# Mutating a nanobody against a Streptomyces alpha/beta hydrolase

The target is an alpha/beta hydrolase from Streptomyces, possibly a single domain of it.

Target sequence: MVVAHSLGTVVAYEALCAERRHRDLTLVTLGSPLGIRNLVLDRLDPAPLSGRARWPGAVRAWTNVADGSDVVALVPELAPAFGEAVRDVRVHNGTHAHDARPYLTAAETGRAIAEALGMPGA

Starting nanobody, numbered sequentially along the chain: QVQLQESGGGLVQAGGSLRLSCAASGSKSKINSSDWDRQAPGKQRELVATIDKNGEPNYADSVKGRFTISRDNAKNTVYLQMNSLKPEDTAVYYCNANFRPDRTTIDEYWGQGTQVTVSS

The two are predicted to dock like this:
């Protein structure tokens, strides 16, 4: 399982696209800038085709968690660009909308992690 | 086990055509979506064409108008028709296909690659 926050989600995405030895990983992205056209999305490696980005081949399941007030997650939903299998989840982090700690303590993030670990109860 | 088998590669003169096939075997379900990538010697792998579950294609600018991706769900096979081939199309072509066992899960597989060589 890979959990990534902020710009770390760009590094994780590109690494998971290049990874050929694994295909069963779960990706959890928190406050991700990946959907921002021109600045991030269009500059990814591999590059998207007509705004449609590659699903990272090492990943079996992807949950994206975003706060709508997070200025880094300007495009809070990633499914339109990365594929309809992305589970986009909204959270409310309060005054520190981009910080890793509110994201990691959110119930929605905890459920995504529990599901990836095969824990009962969603 | 799901396996992807590419075929149809080879040597062709510039301006010629080739048709690549990517057949999925060992799957209980149909291909959800599929891509063709290519990698030329000393270059990074690049995404060439995509096709989704509804047959909607997308292409890299370098091949648009010359290449056509298609699918045959009955045969669980994806095709890449390559027309007006140029020496810069010389690469190993890789098929990728994914399967969607449920709404939030993707099982992705890669083929072993097929060589395409376009001579001038």
């Amino acid at each position: 399982m890979v959990v990534a926050h902020s710009l770390g989600t760009v590094v994780a995405y590109e690494a998971l696209c290049a990874e050929r030895r694994h295909r069963d990983l779960t990706l959890v992205t928190l406050g991700s800038p990946l959907g921002i056209r021109n600045l991030v999305l269009d500059r990814l490696d591999p590059a998207p085709l007509s705004g449609r980005a590659r699903w990272p081949g090492a990943v079996r399941a992807w949950t994206n968690v975003a706060d709508g007030s997070d200025v880094v997650a300007l495009v809070p939903e990633l499914a339109p660009a990365f594929g309809e299998a992305v589970r986009d989840v909204r959270v409310h982090n309060g005054t520190h909308a981009h910080d890793a700690r509110p994201y990691l303590t959110a119930a929605e993030t905890g459920r995504a992690i529990a599901e990836a670990l095969g824990m009962p109860g969603a | 086990q799901v396996q992807l088998q590419e075929s149809g590669g080879g040597l062709v003169q510039a301006g010629g055509s080739l048709r690549l096939s990517c057949a999925a075997s060992g799957s209980k379900s149909k291909i959800n979506s599929s891509d063709w990538d290519r990698q030329a010697p000393g270059k990074q792998r690049e995404l060439v064409a995509t096709i989704d579950k509804n047959g909607e294609p997308n292409y890299a600018d370098s091949v648009k108008g010359r290449f056509t991706i298609s699918r045959d769900n009955a045969k669980n096979t994806v095709y890449l028709q390559m027309n007006s081939l140029k020496p810069e199309d010389t690469a190993v072509y890789y098929c990728n296909a994914n399967f969607r066992p449920d709404r939030t899960t993707i099982d992705e597989y890669w083929g072993q690659g097929t060589q395409v060589t376009v001579s001038s």

All structures and binding changes here are computed predictions, not laboratory measurements.

## Step 1: Y59L

Tyr59, in the binder's CDR2, only grazes the target's Leu49. Swap in Y59L and the predicted binding matches that of the starting design. Leucine makes the same glancing contact, so the aromatic ring seems to add little here. Tyr59 stays.

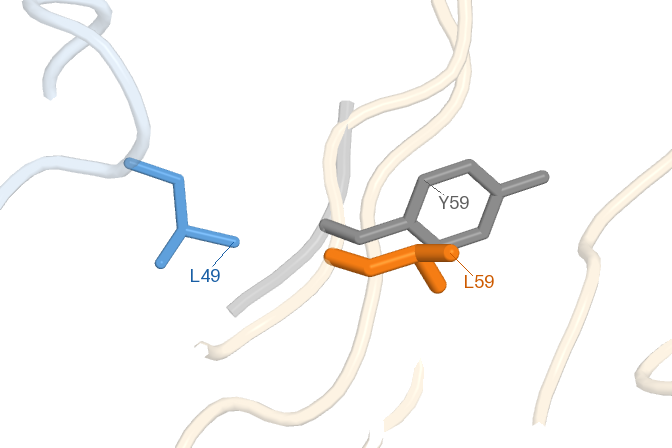
Y59L beside the target's Leu49, with the old side chain gray, the new one orange and target residues blue. Here and below, any dashes link polar atoms that lie close in one sampled model; the text goes by what most predictions agree on, which may be fewer bonds.

## Step 2: R100L

Arg100, in CDR3, lies against the target's Glu84 and Ala85, forming a salt bridge with Glu84 and a hydrogen bond to its backbone. Once the R100L variant is adopted, the binder is predicted to hold the target more loosely. The model cannot place this variant reliably, but leucine can supply neither polar interaction, which probably explains the loss. Arg100 stays.

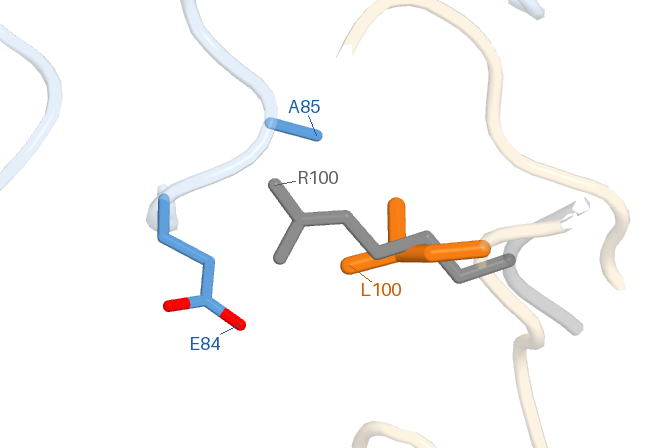
R100L with the target's Glu84 and Ala85.

## Step 3: Y109S

Tyr109, also in CDR3, rests against the target's Arg23. When it comes to Y109S, predicted binding gets much worse. No dependable pose emerges, so the reason is uncertain. An aromatic ring offers arginine a broad face to lie on, which little serine cannot provide. Tyr109 is kept.

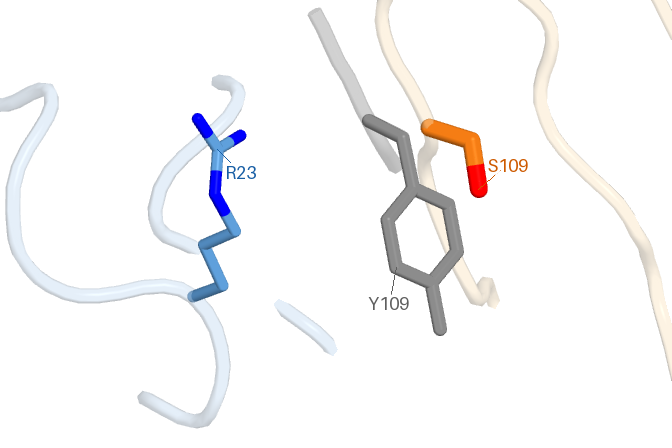
Y109S with the target's Arg23.

## Step 4: T104Y

Thr104, in CDR3, brushes the target's Arg60, Ala61, Ala85 and Arg87. Swap in T104Y and the nanobody ends up a much stronger binder in the prediction. Tyrosine settles against the target's Val86 and Arg87. Its large ring probably turns a loose approach into close packing, suiting both a hydrophobic valine and the long arginine side chain. This becomes the best design so far.

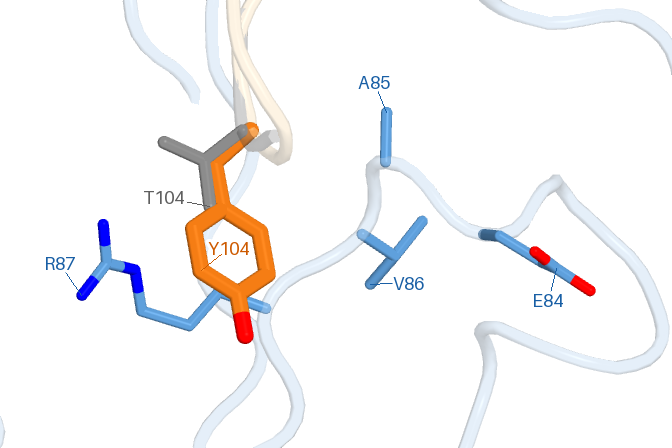
T104Y with the target's Glu84, Ala85, Val86 and Arg87.

## Step 5: Y104Q

The binder's new Tyr104 covers the target's Val86 and Arg87. With the Y104Q variant, modelled binding is far looser than in the best design so far. Glutamine still reaches Arg87 but loses Val86, and a salt bridge gained between the binder's Asp52 and the target's Arg52 does not compensate. Length without a ring appears insufficient, and Tyr104 stays.

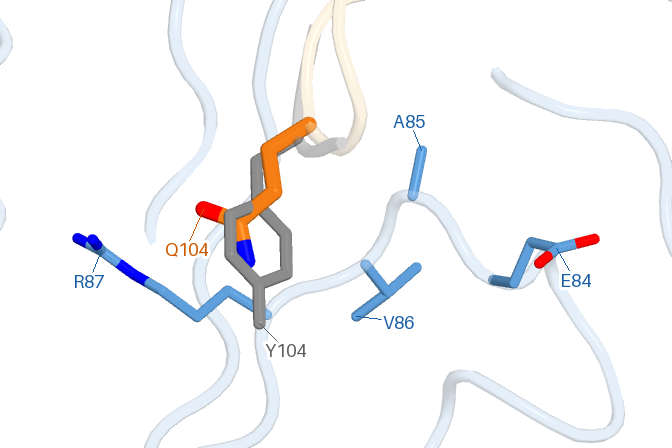
Y104Q with the target's Glu84, Ala85, Val86 and Arg87.

## Step 6: D52N

In the best design so far, CDR2's Asp52 only skims the target's Arg52, although the two form a salt bridge in the starting design. For D52N, predicted binding stays about where it was. Asparagine makes no lasting target contact, which suggests that the charge contributes little at this stage. Asp52 is retained.

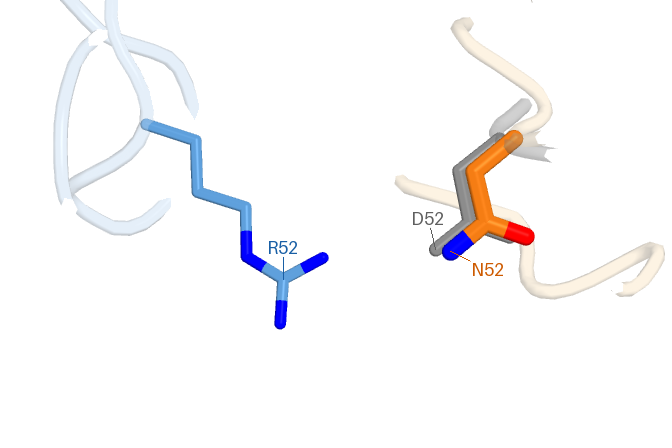
D52N with the target's Arg52.

## Step 7: E108S

Glu108, in CDR3, sits against the target's Gly57. Swap in E108S and the result is a stronger predicted binder. Serine keeps that contact and adds a backbone hydrogen bond to the target's His22.

Other contacts shift too. The binder's Arg45 meets the target's Ala18 and nears the like-charged Arg54, the binder's Tyr94 meets the target's Arg20, and Tyr109 leaves Arg23. A small, neutral residue may fit better beside Gly57, though so many shifts obscure the cause. E108S is carried forward with T104Y.

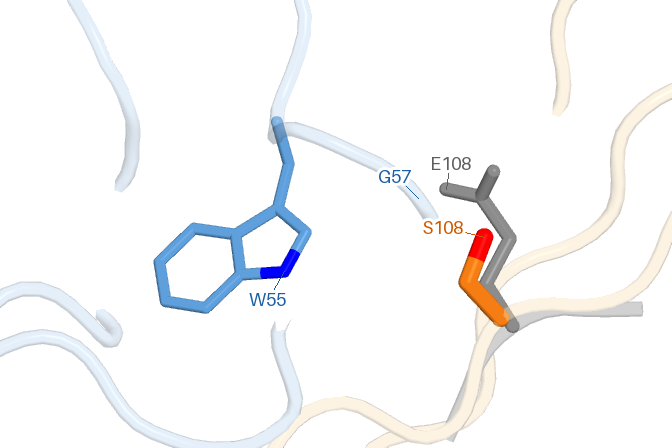
E108S with the target's Trp55 and Gly57.

## Step 8: I106M

Ile106, in CDR3, nestles against the target's Trp55 and Ala85, and its backbone hydrogen-bonds to that of the target's Arg60. With I106M in place, the binder is expected to bind about as before. Methionine preserves these interactions, so the spot seems to accept either hydrophobic shape. The Arg45, Tyr94 and Tyr109 shifts from step 7 reverse without apparent cost. Ile106 stays.

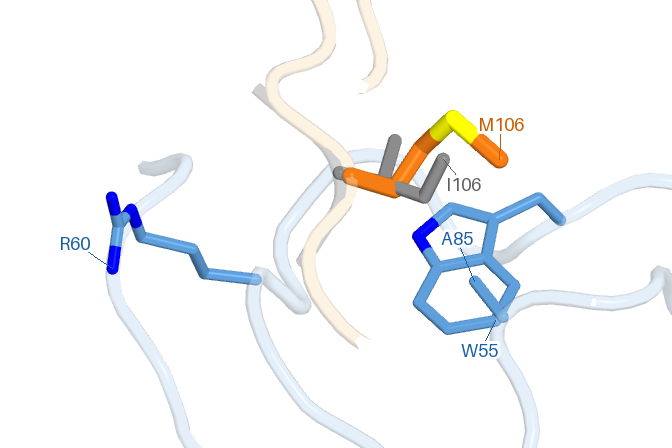
I106M with the target's Trp55, Arg60 and Ala85.

## Step 9: S108A

The binder's Ser108 touches the target's Gly57 and has the backbone hydrogen bond to His22. As for S108A, computed binding is essentially unchanged. Alanine keeps Gly57 but loses the hydrogen bond, and the same neighboring shifts reverse. The gain in step 7 therefore probably comes from removing glutamate's bulk or charge, rather than from those added contacts. Ser108 is retained.

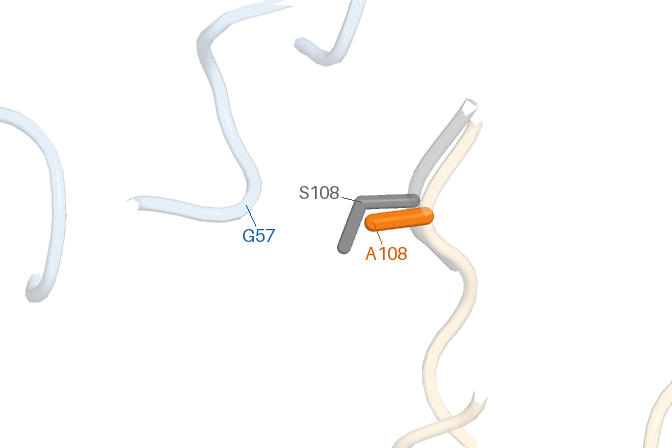
S108A with the target's Gly57.

## Step 10: Y104K

The binder's Tyr104 still lies across the target's Val86 and Arg87. Swap in Y104K and the model predicts a weaker binder. Lysine merely brushes the target's Arg60, Ala61 and Ala85, and a new salt bridge from the binder's Arg45 to the target's Asp45 does not make up the difference. Lost ring packing is the likely cause, perhaps alongside repulsion from nearby arginines. Tyr104 stays.

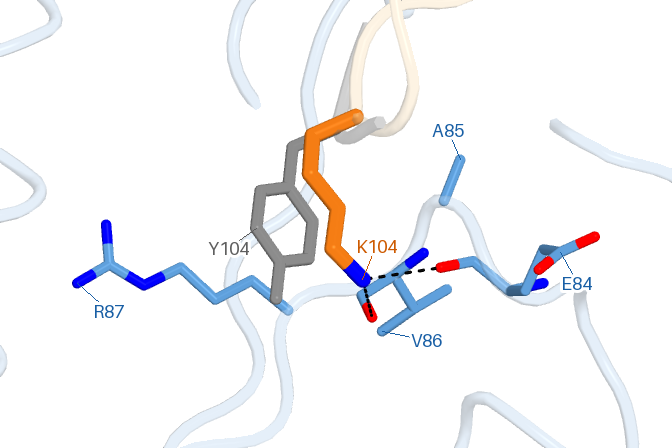
Y104K with the target's Glu84, Ala85, Val86 and Arg87.

## Step 11: Y104T

This mutation replaces the tyrosine contacting the target's Val86 and Arg87 with the original threonine, now alongside Ser108. Once Y104T is introduced, predicted binding is looser. Threonine makes only faint contact with the target's Arg60, Ala61 and Ala85. Like glutamine and lysine, it misses Val86, supporting the idea that the ring's coverage matters. Tyr104 is kept.

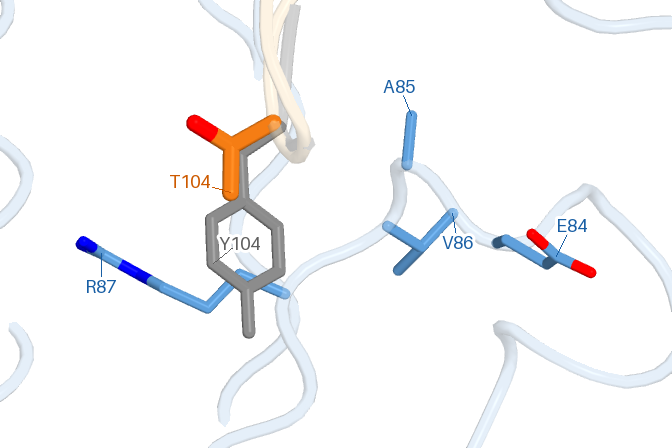
Y104T with the target's Glu84, Ala85, Val86 and Arg87.

## Step 12: T105E

Thr105, in CDR3, leans on the target's Arg60. When it comes to T105E, predicted binding gets better. Glutamate keeps the contact and adds a salt bridge to Arg60, the likely source of the gain. The step 7 shifts reverse here too, but they also do so in variants that change nothing overall. T105E joins the best design so far.

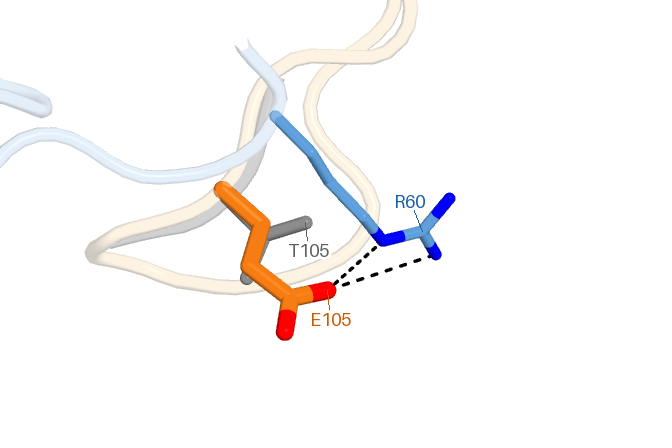
T105E with the target's Arg60.

## Step 13: K53S

Lys53, in CDR2, forms a salt bridge with the target's Glu84. Swap in K53S and the modelled binding is much like that of the best design so far. Serine has no stable target contact, so this bridge appears dispensable, perhaps because the binder's Arg100 also pairs with Glu84. Lys53 stays.

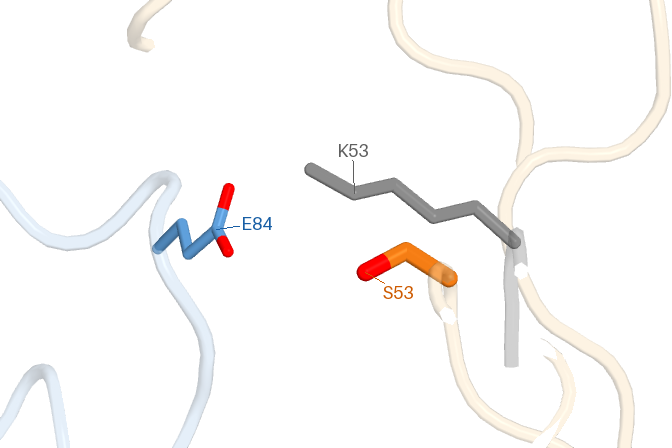
K53S with the target's Glu84.

## Step 14: E56Q

Glu56, in CDR2, makes only marginal contact with the target's Arg52. With the E56Q variant, the binder is predicted to bind about as before. Glutamine has no persistent partner on the target. As with Asp52, a charge that is hardly engaged seems to cost little when removed. Glu56 stays.

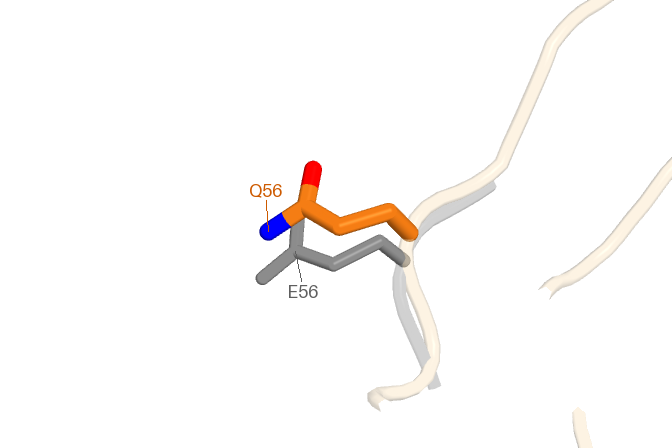
E56Q, with no target residue close enough to be drawn.

## Step 15: Y109D

In the best design so far, the binder's Tyr109 again rests against the target's Arg23. For Y109D, predicted binding gets much worse. Aspartate does form a salt bridge with Arg23, but that fails to replace the tyrosine. Together with Y109S, this points to a need for bulk or aromatic surface. Since step 7 improves while losing the Arg23 contact, the ring may also help shape the loop. Tyr109 is kept.

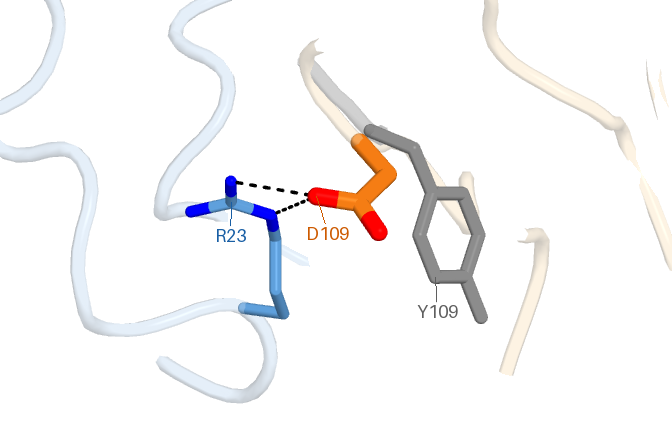
Y109D with the target's Arg23.

## The resulting design

The best design overall is T104Y+T105E+E108S. It has a confidently modelled interface and is predicted to bind far better than the starting nanobody.

Final sequence: QVQLQESGGGLVQAGGSLRLSCAASGSKSKINSSDWDRQAPGKQRELVATIDKNGEPNYADSVKGRFTISRDNAKNTVYLQMNSLKPEDTAVYYCNANFRPDRYEIDSYWGQGTQVTVSS

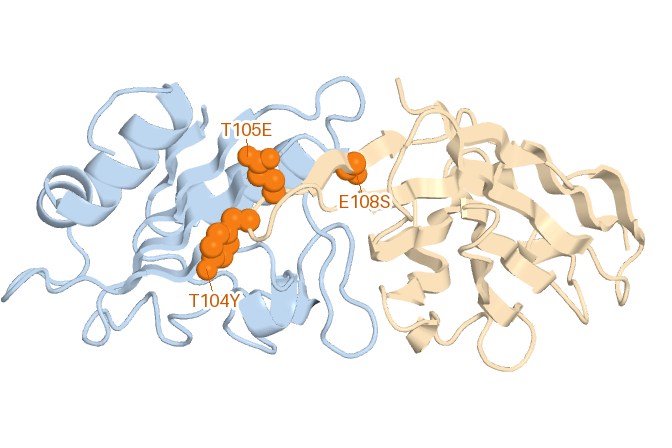
The final complex, with the target pale blue, the binder pale orange and the side chains that differ from the start as orange spheres.

## What this target wants from a binder

The predictions favor an interface carried largely by CDR3. They favor tyrosine at binder position 104, over the target's Val86 and Arg87, and at 109, beside its Arg23. They also favor Arg100 paired with the target's Glu84, and Glu105 paired with its Arg60. Position 108 does best with a small, neutral side chain, while 106 accepts isoleucine or methionine against the target's Trp55 and Ala85.

The model also keeps salt bridges from the binder's Asp35 and Asp37 to the target's Arg54, and from the binder's Asp107 to the target's Arg60, though no step tests them. CDR2 positions 52, 53, 56 and 59 tolerate the mutations tried.

The predictions argue against leucine at 100, glutamate at 108, and trading either tyrosine for a polar or charged side chain without a ring. Although this surface is rich in arginine, an added acid is not automatically favored: it helps at 105, where it preserves the existing contact, and hurts at 109, where it replaces an aromatic ring.